# Designing a minibinder for an Apple domain-containing protein

The target is an Apple domain-containing protein from Adineta steineri, and the sequence used here may be a single domain of it. The binding site comprises an exposed strand, a neighbouring helix and the loops around them.

Target sequence: MYYLCANNFIIENGQLFNNFKYQCYSDSSLIAQIFVRSNILCAAECINNPNCRTTTHNKLNQSCLMYTEFSTIGQLISNNNTVIFESQVPRSCANWTVQNNVDYPGDDIAELVGLTLNECRQWCNLTVNCVGFSYSNGTPPTKCWMKKVINFVNFINSTDVLFYRCY

Starting minibinder, 81 residues: MSKRPLTLEERIEVLKIIAKALGFELTVTVDEEKKKVNLVIYNPKSGKRLSISIKKDFFLNQPLNPKFFKKVAKELYKILK

The two are predicted to dock like this:
Amino acid sequence: MYYLCANNFIIENGQLFNNFKYQCYSDSSLIAQIFVRSNILCAAECINNPNCRTTTHNKLNQSCLMYTEFSTIGQLISNNNTVIFESQVPRSCANWTVQNNVDYPGDDIAELVGLTLNECRQWCNLTVNCVGFSYSNGTPPTKCWMKKVINFVNFINSTDVLFYRCY
Amino acid sequence: MSKRPLTLEERIEVLKIIAKALGFELTVTVDEEKKKVNLVIYNPKSGKRLSISIKKDFFLNQPLNPKFFKKVAKELYKILK
Repeated sequence: MYYLCANNFIIENGQLFNNFKYQCYSDSSLIAQIFVRSNILCAAECINNPNCRTTTHNKLNQSCLMYTEFSTIGQLISNNNTVIFESQVPRSCANWTVQNNVDYPGDDIAELVGLTLNECRQWCNLTVNCVGFSYSNGTPPTKCWMKKVINFVNFINSTDVLFYRCY
Repeated sequence: MSKRPLTLEERIEVLKIIAKALGFELTVTVDEEKKKVNLVIYNPKSGKRLSISIKKDFFLNQPLNPKFFKKVAKELYKILK
């Protein structure tokens, strides 16, 4: 009974990737290592931690690694003894980088017109899987674009654009 | 207890209920060629407008829980009040 209820809670709040471990892009994204008996408990700890977005649970040593990064930022590496959980609970981003006059054009989650910079940031925090956004303030109306993934090879110089990335 | 994903129409109806509760006007257009859902939310009292063009698959895959919808309503109110 508790295991069925726990599984529904996990599925409602995220996604499991069996037989993968998460390799982070930035070492500073590692929040914590805890030890729990199951991947479901590891996922539950992530759901209850406001900064956690991605975990790796290792069934051999019961390690639960928790990261601030969404799984699309780093790499998913095949591993028979590990499970990734990616939280889909909307969260405030703990850390932002900003690049001035930079954009990475691509297939965006959404385009929003009529928001201030701070409103775009809050909308990204509200948007599940938003890893960053670009914001254009040159010619009204102001626009921002929510990113699920950042294709770094698509770098362009873009006048009056700020690119924000959650890490 | 299992639950099914809400359909496109059901999700649009939830947003219409939220907009109406806030005193806002919601216009929805579905662009099947580009696979986008276009939302325009307008507050006639403030004259403020928010336009959103979101990929259809992302719109359909948003969380199905009341906490998420409550957060959406709070942000819309802050933006458009």

All structures and effects described here are computed rather than measured, and real binding may differ.

In the starting complex, the binder's third strand forms backbone hydrogen bonds with target Ile109, Glu111 and Val113. Its third helix lies against the target helix bearing Glu119, Gln122, Trp123 and Leu126. Each candidate is made from the running best, initially the starting design, and compared with it.

## The central strand and the facing helices

The first candidate is Ile52Leu + Glu75Val. Binder Ile52, on the third strand, contacts target Leu112 and Trp123, while binder Glu75, on the third helix, meets target Trp123 and Leu126. Predicted affinity is far lower, and the starting design stays. No reliable bound arrangement emerges, so there are no new contacts to show which mutation is responsible.

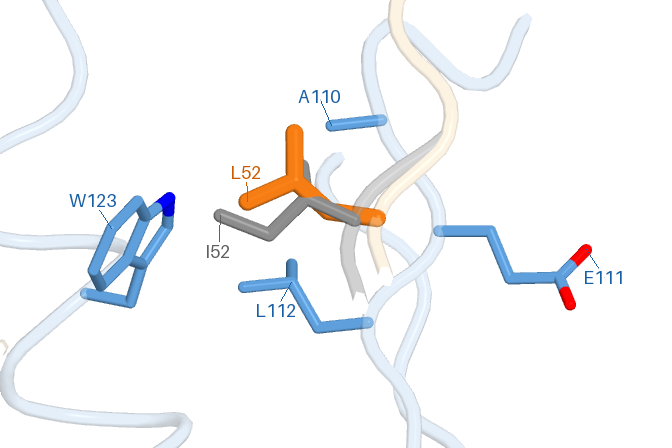
Ile52Leu near target Ala110, Glu111, Leu112 and Trp123, with the old side chain in gray, the new one in orange and target residues in blue. Each close-up shows one of several predicted models, with close polar atoms joined by dashes; the description keeps to bonds found in a majority of the models.

Glu75Leu changes only the helix position that rests on target Trp123 and Leu126. Modelled in complex with the target, this variant is seemingly a stronger binder, and it becomes the running best. The leucine keeps both contacts and adds target Gln122. It probably suits this largely nonpolar patch because it covers the surface without drawing a charged group out of water.

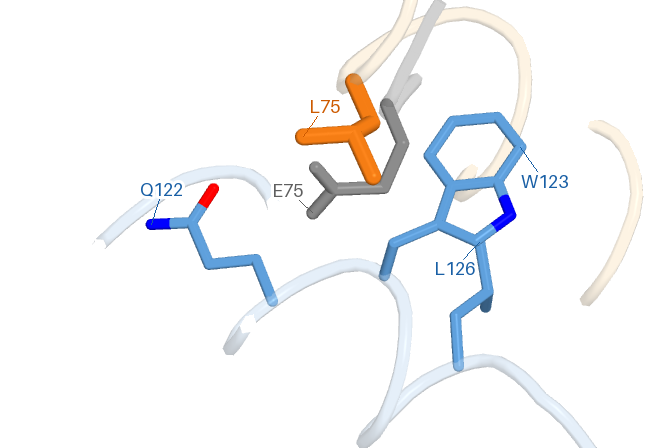
Glu75Leu with target Gln122, Trp123 and Leu126.

## Around the binder's helices

In Phe68Leu + Lys78Gln, the original phenylalanine lies against target Leu126, and the lysine only grazes target Glu119 and Gln122. The predicted effect on binding is positive, and both mutations are carried forward. Binder Leu68 still meets target Leu126, and binder Gln78 brushes target Glu119. Such similar contacts do not explain the gain, and neither mutation can be credited alone.

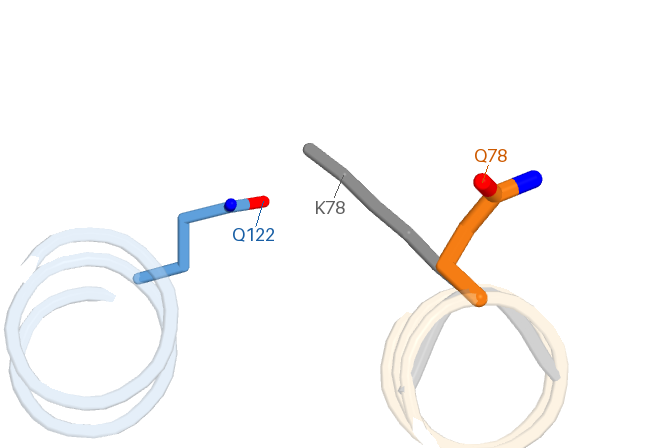
Lys78Gln with target Gln122.

Asn61Lys alters a residue of the binder's second helix that has no lasting contact with the target. Predicted affinity is similar to that of the running best, and the mutation is not kept. The lysine also finds no partner, which may explain the indifference, although binder Leu75 loses contact with target Leu126.

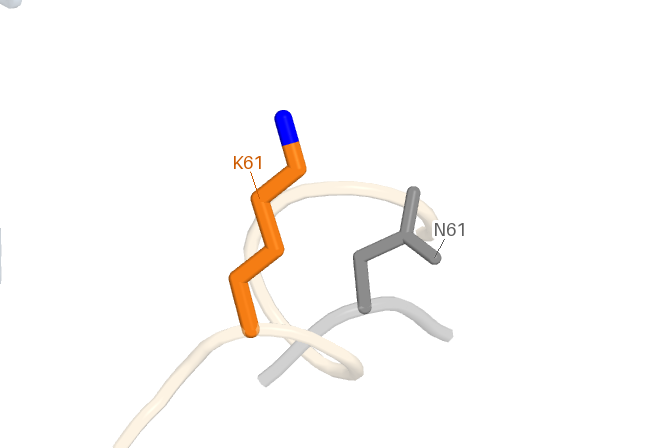
Asn61Lys, with no target residue near enough to be drawn.

Lys71Phe replaces a third-helix lysine that leans on target Leu126. The modelled variant appears to bind more weakly, so the lysine stays. Phenylalanine touches the same residue, leaving the loss unexplained by contacts. A flexible, charged side chain may simply suit this position better than a rigid ring.

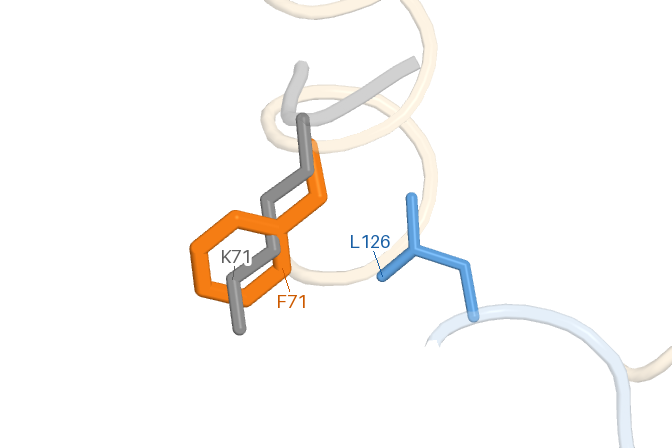
Lys71Phe with target Leu126.

## The paired strands and their neighbours

Leu50Lys changes a third-strand residue that, in the running best, sits against target Leu115 and Trp123. The predicted effect on binding is strongly negative, and the leucine is retained. The variant cannot be placed on the target with confidence. A plausible reason is the cost of bringing a charge into a hydrophobic part of the interface.

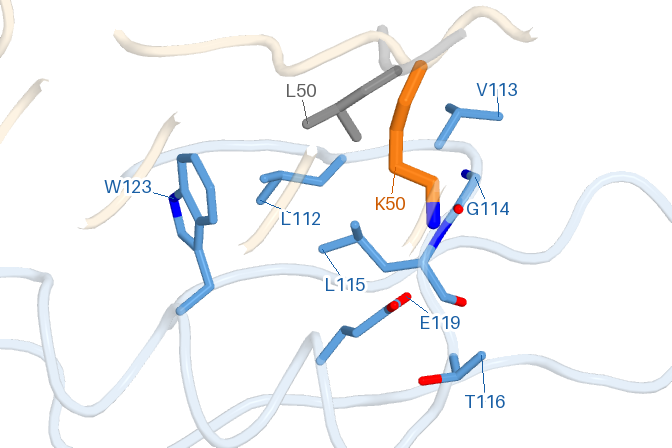
Leu50Lys, overlaid on the earlier design's pose, with target Leu112, Val113, Gly114, Leu115, Thr116, Glu119 and Trp123.

Further along the strand, Ile54Leu reshapes the side chain that covers target Ala110. Predicted affinity is lower, and the candidate is set aside. Leucine still reaches that alanine, but the salt bridge from binder Lys55 to target Asp107 disappears. Isoleucine branches close to the backbone and favors strands, so it may hold this segment in a better shape.

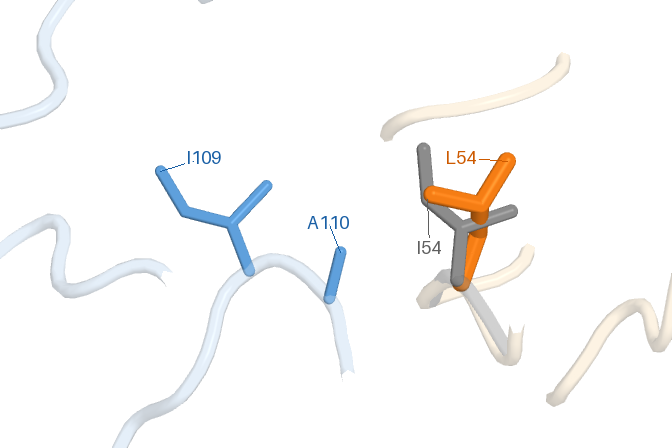
Ile54Leu with target Ile109 and Ala110.

Phe58Leu removes a ring on the binder's second helix that contacts target Ile109 and Lys148. In the modelled complex the variant is seemingly a weaker binder, and it is dropped. Leucine keeps only target Ile109, while binder Ser51 gains contact with target Val113. The reduced reach at position 58 may be costly when too little else compensates.

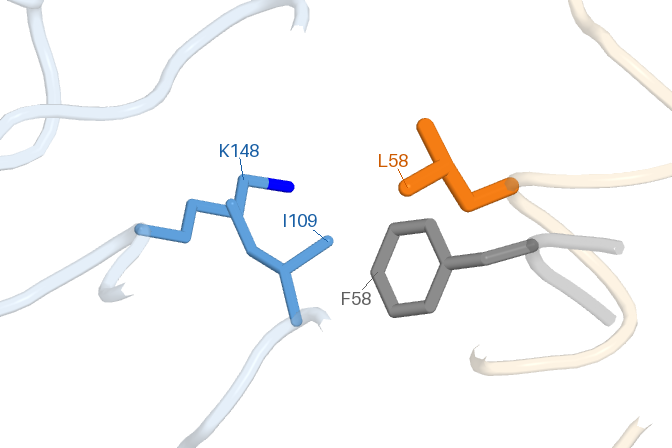
Phe58Leu with target Ile109 and Lys148.

## Across the strand and helix surfaces

The next candidate is Arg49Met + Ile52Leu + Phe58Ala + Leu75Met. The original arginine skims target Val113 and Gly114, and the isoleucine meets target Leu112 and Trp123. The phenylalanine contacts target Ile109 and Lys148, and the leucine covers target Gln122, Trp123 and Leu126. The predicted effect is strongly negative, and the running best stands.

Binder Met49 has no steady partner, Leu52 loses target Trp123, and Ala58 hardly reaches target Ile109. Binder Met75 trades target Leu126 for Glu119, and binder Leu68 also loses target Leu126. Thinner hydrophobic coverage is a likely cause, though no single mutation can be blamed.

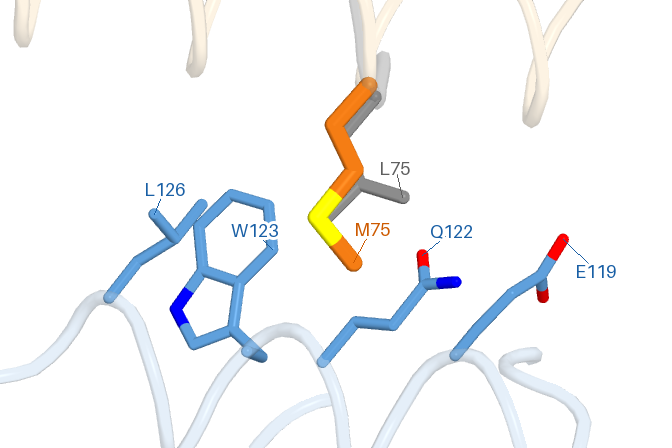
Leu75Met with target Glu119, Gln122, Trp123 and Leu126.

Ile52Tyr + Phe58Gln + Lys71Leu + Leu75Arg revisits three of those positions, with the same initial contacts, and also replaces the lysine beside target Leu126. Predicted affinity is far lower, and none of the mutations is kept.

The tyrosine adds target Ala110 to its position's contacts, and the new leucine keeps target Leu126. The glutamine touches target Ile109 and hydrogen bonds to the backbone of target Val128, but misses target Lys148. The arginine hydrogen bonds to target Gln122 but leaves target Trp123. The new polar bonds may fail to repay the lost nonpolar packing, or the tyrosine may crowd the centre.

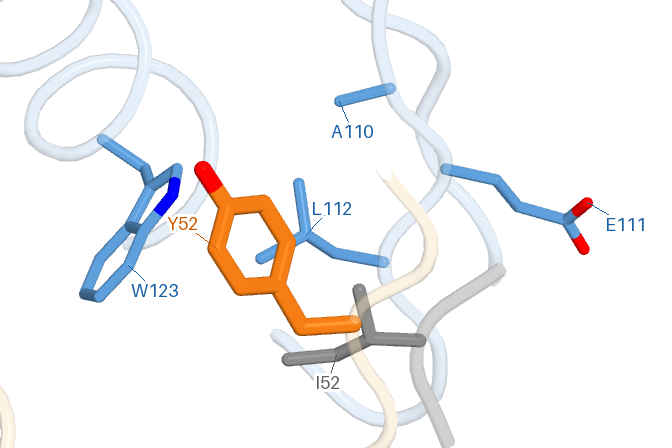
Ile52Tyr with target Ala110, Glu111, Leu112 and Trp123.

Phe58Ile + Lys67Glu + Leu68Tyr + Ile79Met involves only the binder's helices. Beforehand, the phenylalanine meets target Ile109 and Lys148, the lysine has no stable partner, and the leucine touches target Leu126. The isoleucine lies against target Leu115, Glu119 and Trp123. The modelled variant is seemingly a stronger binder, and all four mutations enter the running best.

Binder Ile58 keeps only target Ile109, Glu67 remains free, Tyr68 grazes target Pro90 and Leu126, and Met79 keeps its predecessor's partners. Elsewhere, binder Gln62 gains contact with target Thr127, and binder Lys55 settles against target Ile109 while losing its salt bridge. Binder Leu50 loses target Leu115. These mixed changes do not clearly explain the gain, which belongs to the set as a whole.

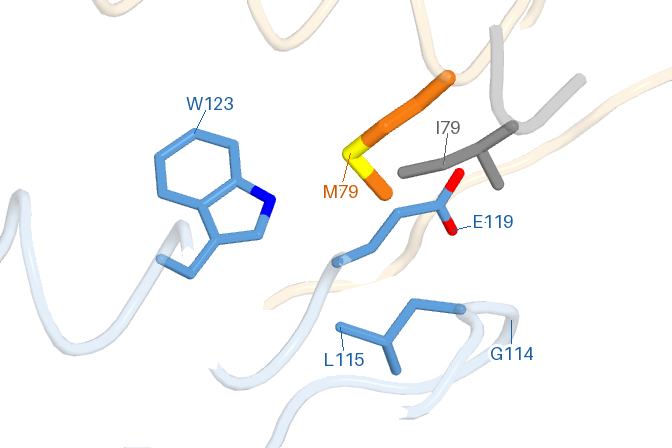
Ile79Met with target Gly114, Leu115, Glu119 and Trp123.

Lys71Phe now recurs in this new background, where the lysine still contacts target Leu126. The predicted effect on binding is negative, and the lysine remains. Once again the ring meets that leucine and gains no partner, suggesting that extra hydrophobic bulk offers little here.

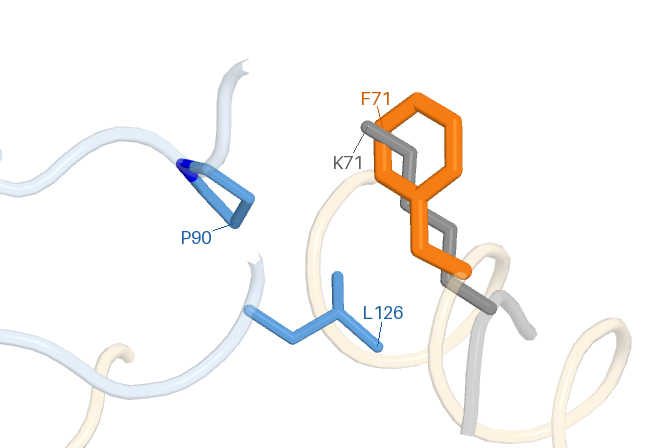
Lys71Phe with target Pro90 and Leu126.

Arg49Leu + Ile52Met + Ile54Glu + Gln62Ser changes the binder's third strand and a loop. The arginine brushes target Val113 and Gly114, and the isoleucines together cover target Ala110, Leu112 and Trp123. The glutamine touches target Thr127 and hydrogen bonds to the backbone of target Val128. Predicted affinity is far lower, and the candidate is discarded. No dependable complex is obtained. A charge facing target Ala110 is one plausible problem, but its effect cannot be separated from the others.

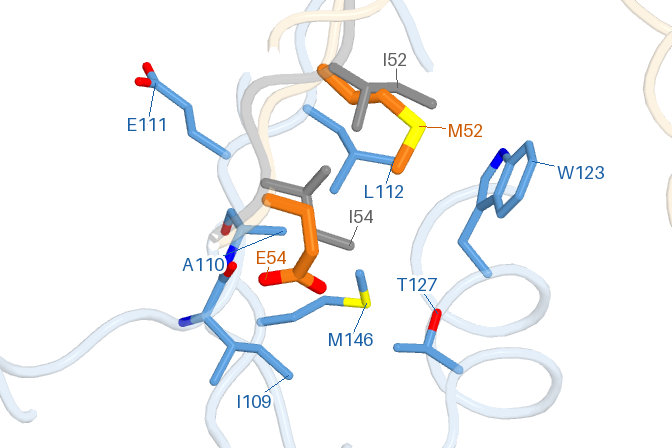
Ile52Met + Ile54Glu, overlaid on the earlier design's pose, with target Ile109, Ala110, Glu111, Leu112, Trp123, Thr127 and Met146.

## The target helix and nearby loops

Leu75Glu restores the starting residue where leucine contacts target Gln122, Trp123 and Leu126. Modelled with the target, the variant appears to be a much weaker binder, so leucine stays. The glutamate loses target Trp123 in this background. Binder Leu50 regains target Leu115, and binder Lys55 and Tyr68 form hydrogen bonds to the target backbone, apparently without compensating. Single mutations in both directions now support a preference for leucine over glutamate here.

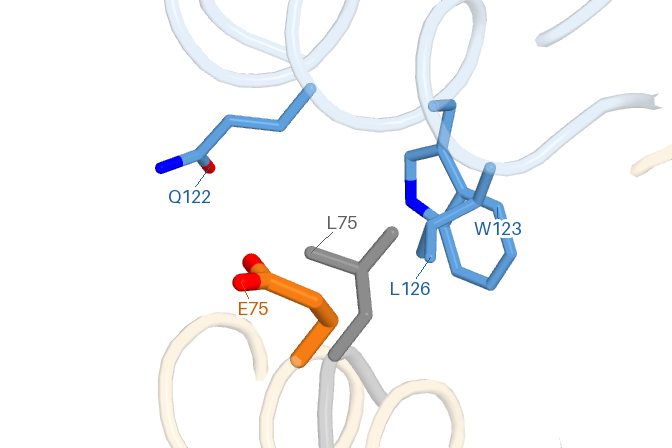
Leu75Glu with target Gln122, Trp123 and Leu126.

Arg49Tyr + Pro63Val replaces the arginine that skims target Val113 and Gly114 and a loop proline resting on target Pro90 and Val128. The predicted effect is negative, and neither mutation is adopted. The tyrosine makes the same faint contacts, but the valine loses target Val128, and binder Gln62 loses target Thr127. This points tentatively to a disturbed binder loop.

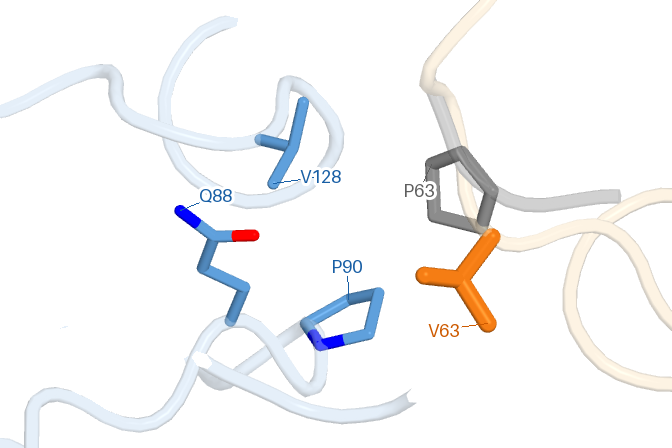
Pro63Val with target Gln88, Pro90 and Val128.

In Leu50Tyr + Ser53Trp + Leu75Met + Met79Asn, the original leucines and methionine all contact target Trp123, with the methionine also reaching target Leu115 and Glu119. The serine pairs through its backbone with target Glu111. Predicted affinity is far lower, leaving the running best unchanged.

The new tryptophan keeps the backbone bond and spreads over target Asp108 to Glu111, and binder Met75 retains its position's partners. However, binder Tyr50 meets only target Leu115, Asn79 meets only target Glu119, and Ile52 also loses target Trp123. Uncovering that ring probably outweighs the added contact along the strand.

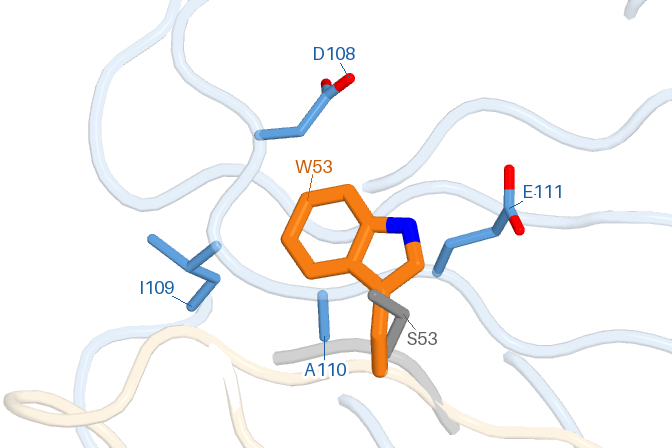
Ser53Trp with target Asp108, Ile109, Ala110 and Glu111.

Pro63Phe changes only the loop residue lying against target Pro90 and Val128. The modelled variant is seemingly a weaker binder and is not kept. Despite its size, phenylalanine makes no persistent contact with the target. Proline's compact ring and restricted backbone probably fit this loop to the surface, consistent with the earlier valine result.

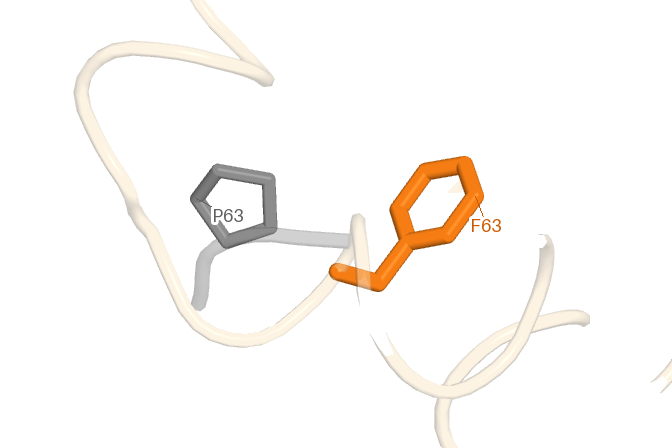
Pro63Phe, with the old binder overlaid on the new pose and no target residue near enough to be drawn.

## The whole interface

The best design overall carries Phe58Ile + Lys67Glu + Phe68Tyr + Glu75Leu + Lys78Gln + Ile79Met relative to the start. It is predicted to bind far better, and its interface is modelled with confidence.

Final sequence: MSKRPLTLEERIEVLKIIAKALGFELTVTVDEEKKKVNLVIYNPKSGKRLSISIKKDIFLNQPLNPEYFKKVAKLLYQMLK

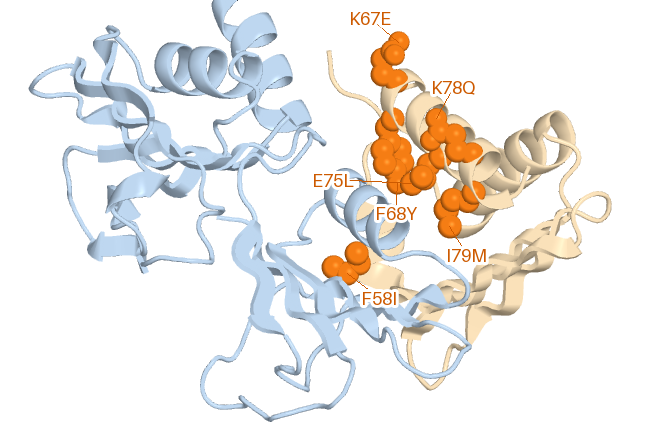
The final complex, with the target in pale blue, the binder in pale orange and side chains that differ from the start as orange spheres.

The predictions favor a binder that pairs with the target strand through the backbone of its residues 51, 53 and 55, and surrounds target Trp123 with nonpolar side chains. Binder Leu50, Ile52, Leu75, Leu76 and Met79 supply that cover, with the clearest evidence for Leu75. Beside them, the predictions favor binder Ile54 over target Ala110, a hydrophobic residue at 58 against target Ile109, and binder Gln62 and Pro63 at the target loops. Shape matters at 58, where leucine alone fares worse than phenylalanine and isoleucine is supported only in combination.

The predictions disfavor lysine at binder position 50, glutamate at 75, leucine at 54 and phenylalanine at 63 or 71. Every candidate that replaces binder Ile52 also fares far worse, though always alongside other mutations. Added bulk or hydrogen bonds elsewhere are not expected to make up for exposing target Trp123.